Researcher: The starting design is an antibody Fv against the bacterial small ribosomal subunit protein bS18.

Target: MQRKICWFCANNDEDFDYRDERKLRRFITERGKIIPRRVSGVCARHQRKLGRAVKKARHLAILPYASEMFR

Starting design: VH: QVQLVQSGGEVKKPGASVKVSCKASGYTSYINKNSWVRQAPGQGLEWMGWIMEHFGLIKYAQKVQGRVSMTIDTHTSTANMELRSLRSDDTAVYYCAKGFWTEDDEDGDLSMSVWGQGTTVTVSS VL: DVVMTQSPLSLPVTLGQPASISCRSSQSLVDDMGYTDLSWFQQRPGQSPRRLIYKASERDSGVPDRFSGSGSGTDFTLKISRVEAEDVGVYYCMQDLFIPETFGGGTKVEIK

How does it sit?

Modeller: Every structure and outcome here is computed, and none is an experimental measurement. Numbering is sequential along each chain, and binder residues carry VH or VL. CDR-L3 lies along the target's N-terminus, Met1 to Ile5, while CDR-H2 meets target Trp7, Arg26 and Phe27. Acidic residues in CDR-H3 and CDR-L1 pair with target Arg31, Arg37 and Arg38, and VH Ile31, Trp101 and Leu110 gather around target Val39.

Researcher: The first trial is VL M33E. This CDR-L1 methionine rests against target Arg37 and Arg38. What happens?

Modeller: It is predicted to be harmless, and the parent sequence, meaning the best so far, stays. The glutamate lies against Arg37 and hydrogen-bonds to the Arg38 backbone, but forms no salt bridge in this model.

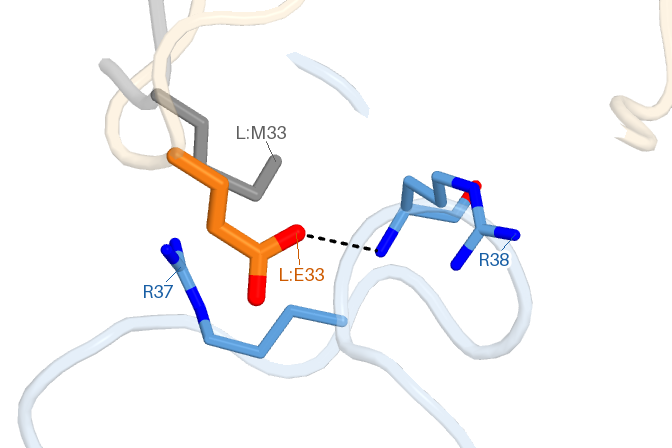
VL M33E beside target Arg37 and Arg38, with the old side chain gray, the new one orange and target residues blue. In every panel, a dashed line is a polar contact in that particular model; the text counts only contacts that most of the models share.

Researcher: What about VL F98W, where the CDR-L3 phenylalanine covers target Met1, Gln2 and Arg3?

Modeller: It ranks about the same and is not kept. Tryptophan covers the same residues, so the larger ring seems to find nothing extra.

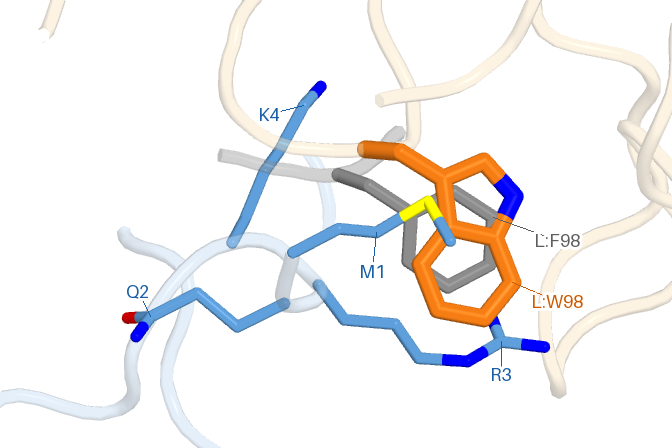
VL F98W with target Met1, Gln2, Arg3 and Lys4.

Researcher: Next come VH G56L, VH S111A and VL I99L. Only Ile99 has lasting contacts, touching target Ile5 and hydrogen-bonding to Gln2, backbone to backbone.

Modeller: The set ranks level with the parent sequence, which stays. VH Leu56 reaches target Arg26, and VH Ala111 remains uninvolved. VL Leu99 keeps the backbone bond but loses Ile5, so gains and losses may cancel.

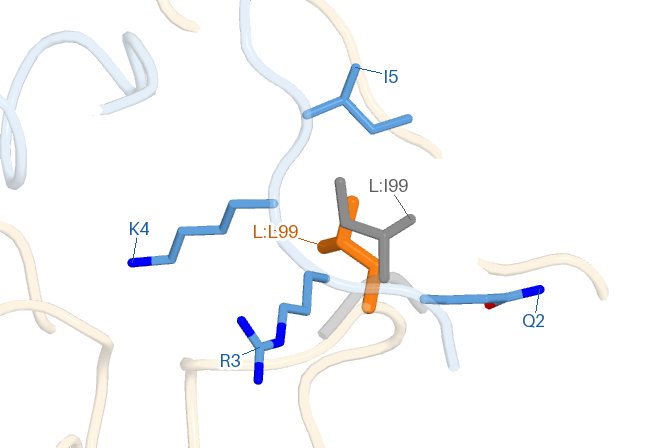
VL I99L with target Gln2, Arg3, Lys4 and Ile5.

Researcher: And VL D60S, I99F and E101Y? Ile99 again has Gln2 and Ile5, while Asp60 and Glu101 make no regular contact with the target.

Modeller: This ranks better and becomes the parent sequence. VL Phe99 keeps the backbone bond and spreads across target Gln2 through Ile5. VH Trp50 and Leu57 also close on Ile5, although VL Leu97 loses its backbone bond to target Lys4. VL Ser60 and Tyr101 stay off the target. A fuller hydrophobic cluster around Ile5 is a plausible reason, but no single mutation can take the credit.

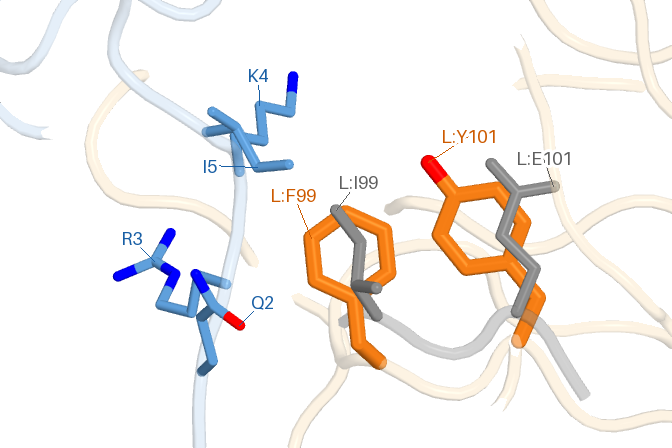
VL I99F and E101Y with target Gln2, Arg3, Lys4 and Ile5.

Researcher: Suppose VL M33E is combined with the reversions F99I and Y101E. Met33 touches target Arg37 and Arg38, Phe99 spans Gln2 to Ile5, and Tyr101 has no partner.

Modeller: That ranks worse, so it is dropped. Ile99 keeps the backbone bond, but its packing shrinks to Ile5, and Glu33 only grazes the arginines. VL Ser60 is still present, which suggests that the earlier gain owes something to position 99, 101 or both.

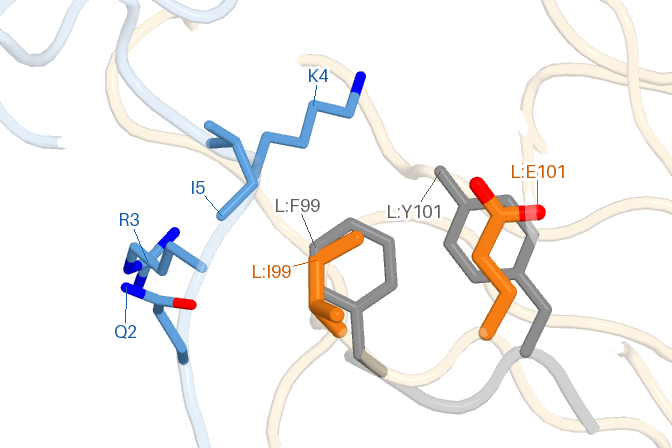
VL F99I and Y101E with target Gln2, Arg3, Lys4 and Ile5.

Researcher: How about VH L110I, at the CDR-H3 leucine that leans on target Val39?

Modeller: It is predicted to be harmless, with no gain to carry forward. Isoleucine also meets Val39, so either aliphatic shape appears to fit.

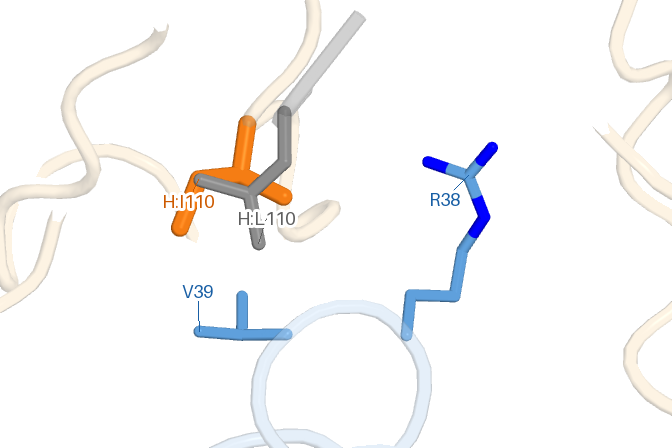
VH L110I with target Arg38 and Val39.

Researcher: Now VL M33Q, F98Y and F99Y. Met33 contacts target Arg37 and Arg38, Phe98 contacts Met1 and Arg3, and Phe99 contacts Gln2 to Ile5.

Modeller: Together they rank lower. Gln33 retains only Arg37, and Tyr98 hydrogen-bonds to Arg3 but leaves Met1. Tyr99 loses Ile5, as do VH Trp50 and Leu57. A hydroxyl at 99 may disturb that nonpolar cluster, though the trial does not isolate it.

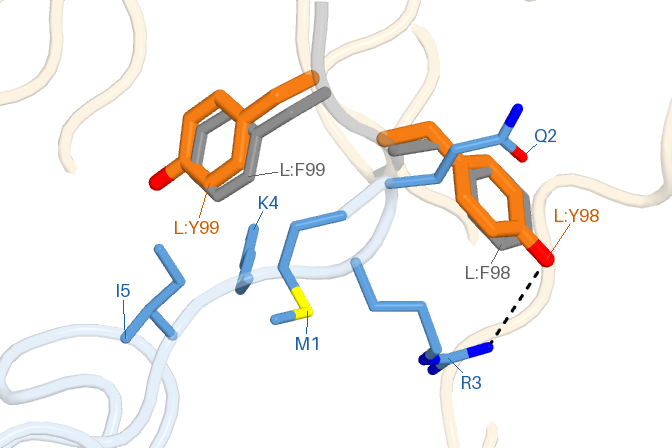
VL F99Y and F98Y with target Met1 through Ile5.

Researcher: VH Trp50, in CDR-H2, sits against target Ile5. What does W50F do?

Modeller: It is predicted to be harmful. Phenylalanine hardly reaches Ile5, and new contacts from VH Tyr30 to target Ile28 and Thr29 do not make up the difference. The larger indole probably bridges a gap that a single ring cannot.

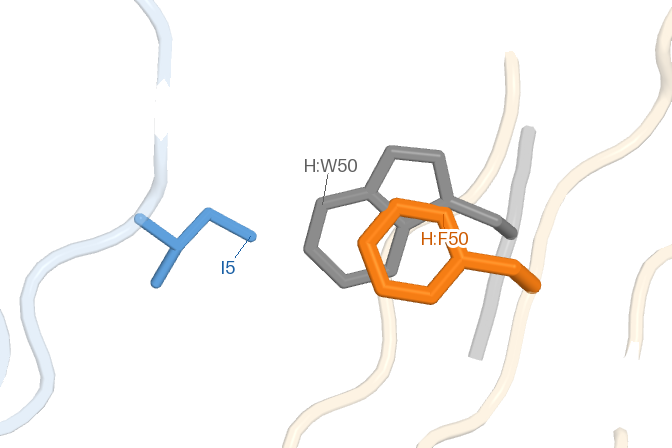
VH W50F with target Ile5.

Researcher: Take VH H54I, VH I58L and VL D32T. His54 hydrogen-bonds to the backbone of target Arg26, Ile58 brushes Ile5, and Asp32 forms a salt bridge with Arg37.

Modeller: This ranks far worse. Ile54 bonds to Arg26 through its own backbone, having no polar side chain, and Leu58 remains marginal. Thr32 gives up the Arg37 salt bridge, and VH Asp109 loses its pairing with target Arg38. Losing charge pairs on such a basic surface is a likely cost, though the histidine may matter too.

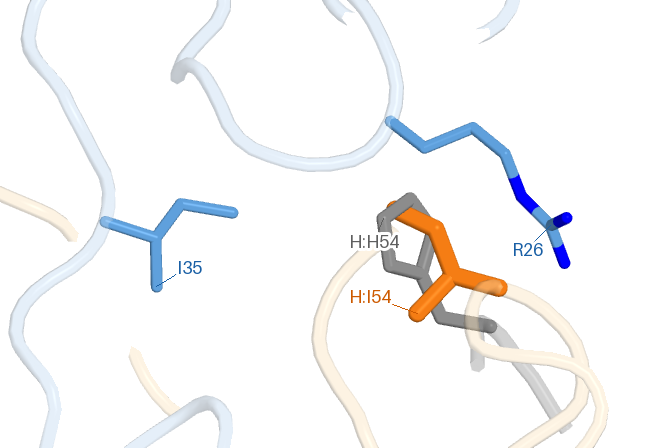
VH H54I with target Arg26 and Ile35.

Researcher: What of VH G56P, VH L57R and VL F98A? Gly56 skims target Arg26, Leu57 lies against Ile5 and Trp7, and Phe98 against Met1 and Arg3.

Modeller: They also rank far lower. Arg57 hydrogen-bonds to the Ile5 backbone but loses the leucine's packing, and Ala98 scarcely touches the target. VH Trp50 and Lys59 leave Ile5, and VH Phe55 loses its backbone bond to Trp7. Stripped hydrophobic contacts could explain this, as could proline constraining the CDR-H2 turn.

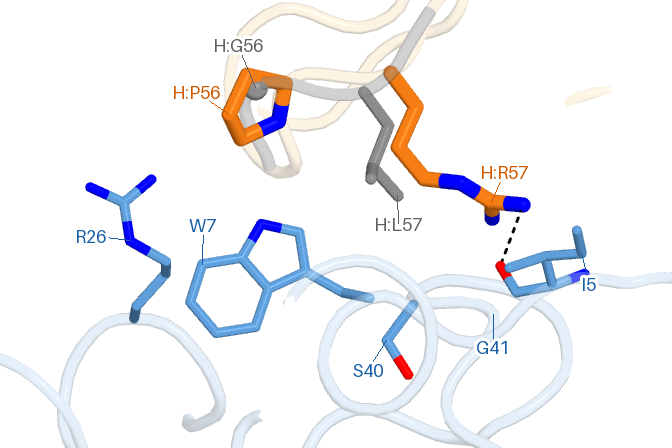
VH L57R and G56P with target Ile5, Trp7, Arg26, Ser40 and Gly41.

Researcher: Then VH W50Y, VH G108L and VL F98Y. Trp50 meets target Ile5, Gly108 lightly touches Arg38, and Phe98 covers Met1 and Arg3.

Modeller: The combination is predicted to be harmful. Leu108 makes a backbone hydrogen bond to Arg38, and Tyr98 adds a hydrogen bond to Arg3 while keeping its packing. Tyr50, however, nearly loses Ile5. That echoes W50F and makes the smaller ring the leading suspect.

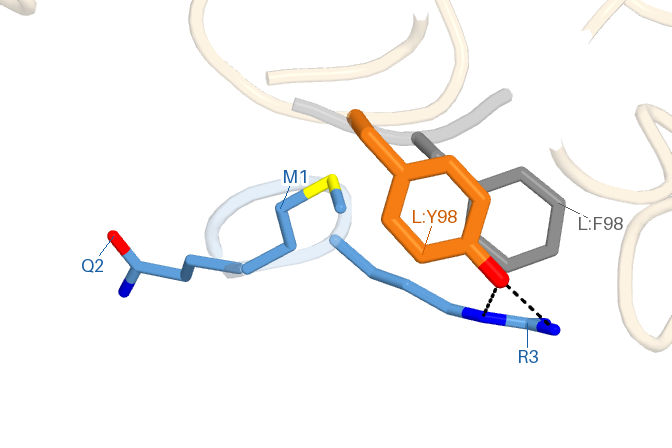
VL F98Y with target Met1, Gln2 and Arg3.

Researcher: And VH I31N, where the CDR-H1 isoleucine nestles against target Ile35 and Val39?

Modeller: It ranks worse. Asparagine holds no lasting contact, and the salt bridges from VH Asp104 to target Arg31 and VH Glu106 to target Lys33 disappear. A polar amide seems a poor match for this hydrophobic patch.

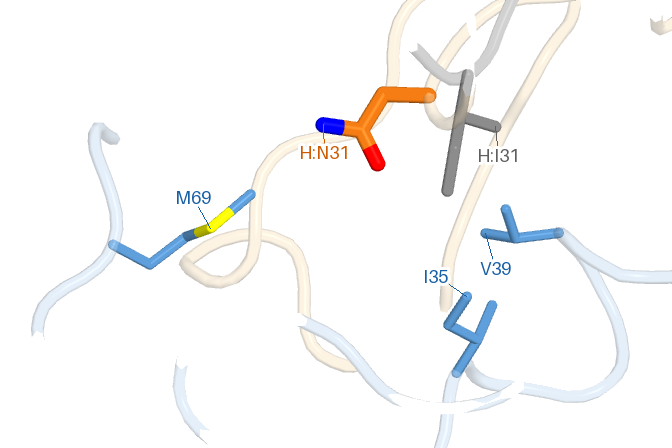
VH I31N with target Ile35, Val39 and Met69.

Researcher: What about VL M33E alone on the current parent sequence? Met33 still rests on target Arg37 and Arg38.

Modeller: Here it is predicted to be helpful, and it joins the parent sequence. Glu33 now forms a salt bridge with Arg37. CDR-H3 contacts shift too: VH Glu106 and Gly108 make backbone hydrogen bonds to Arg38, while the salt bridges of VH Glu106 and Asp109 are lost. The new charge pair probably contributes, since it is absent in both earlier trials with this glutamate. Those have Ile99 and Glu101 in VL, so the benefit appears to depend on context.

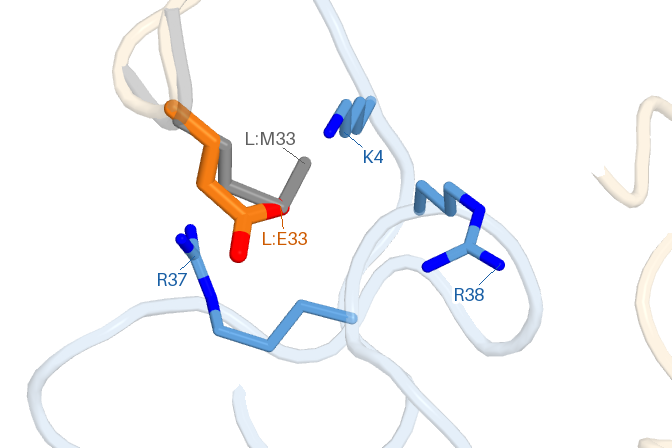
VL M33E with target Lys4, Arg37 and Arg38.

Researcher: Consider VH I58D, VL D31Y and VL L97Y. Ile58 brushes target Ile5, Asp31 now pairs with Lys4, and Leu97 grazes Gln2 and Arg3.

Modeller: These rank lower and are discarded. Tyr97 gains packing and a hydrogen bond with Arg3, and Asp58 stays peripheral, but Tyr31 loses touch with the target. The missing Lys4 salt bridge may outweigh the gain, though the mutations are not separated.

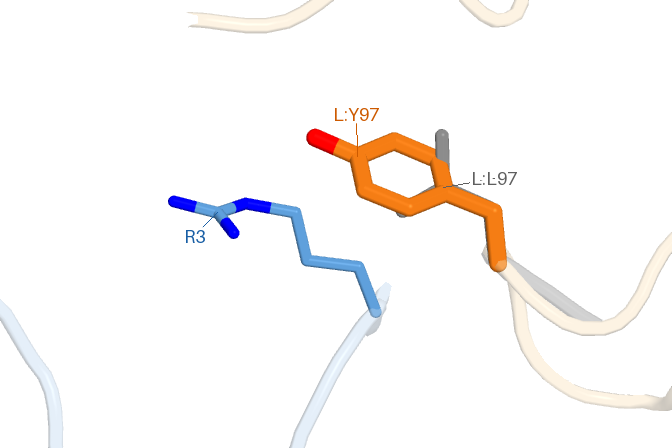
VL L97Y with target Arg3.

Researcher: How does VL Y35F fare? That CDR-L1 tyrosine lies against target Arg38.

Modeller: It is predicted to be harmless, and the parent sequence keeps tyrosine. Phenylalanine meets Arg38 as well, so the hydroxyl looks dispensable, even though VH Glu106 loses its backbone bond there.

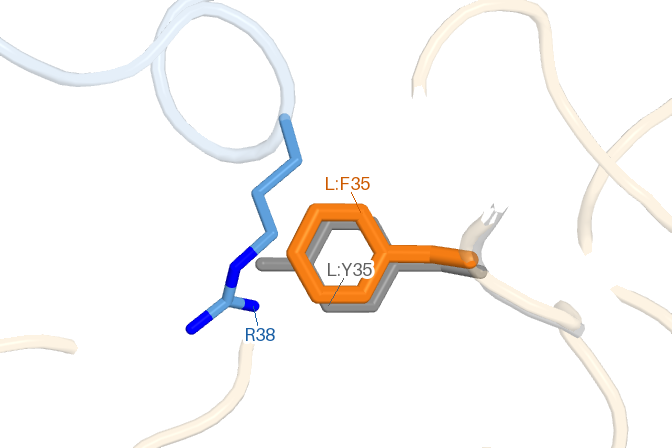
VL Y35F with target Arg38.

Researcher: Which design is best overall?

Modeller: The one carrying VL M33E, D60S, I99F and E101Y, with VH unchanged. It ranks far better than the start, and its predicted interface is moderately confident.

Final design: VH: QVQLVQSGGEVKKPGASVKVSCKASGYTSYINKNSWVRQAPGQGLEWMGWIMEHFGLIKYAQKVQGRVSMTIDTHTSTANMELRSLRSDDTAVYYCAKGFWTEDDEDGDLSMSVWGQGTTVTVSS VL: DVVMTQSPLSLPVTLGQPASISCRSSQSLVDDEGYTDLSWFQQRPGQSPRRLIYKASERSSGVPDRFSGSGSGTDFTLKISRVEAEDVGVYYCMQDLFFPYTFGGGTKVEIK

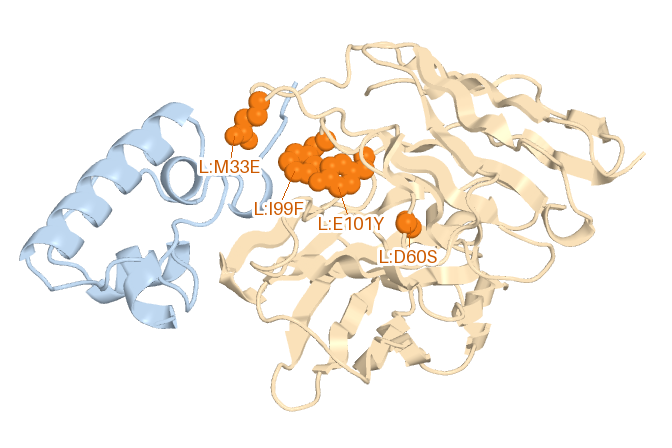
The whole final complex, with the target pale blue, the binder pale orange and side chains that differ from the start as orange spheres.

Researcher: What does this target want from a binder?

Modeller: The predictions favor nonpolar cover for its N-terminus and hydrophobic patches, with acidic partners for its basic residues. Around target Ile5, that means tryptophan at VH 50 and, on evidence from combined mutations, phenylalanine at VL 99 and leucine at VH 57. VL 98 accepts phenylalanine or tryptophan over Met1 and Arg3. The Ile35 and Val39 patch suits isoleucine at VH 31 and leucine or isoleucine at VH 110. VH His54, Phe55 and Trp101 also line the interface, although none is varied alone.

Among the charges, the favored design sets VL Asp32 and Glu33 against target Arg37, VL Asp31 against Lys4, and VH Glu103 and Asp104 against Arg31. An aromatic ring at VL 35 lies along Arg38. The predictions argue against a smaller ring at VH 50 or a polar amide at VH 31 and, less directly, against giving up the CDR-L1 acids or trading hydrophobic packing for an extra hydrogen bond.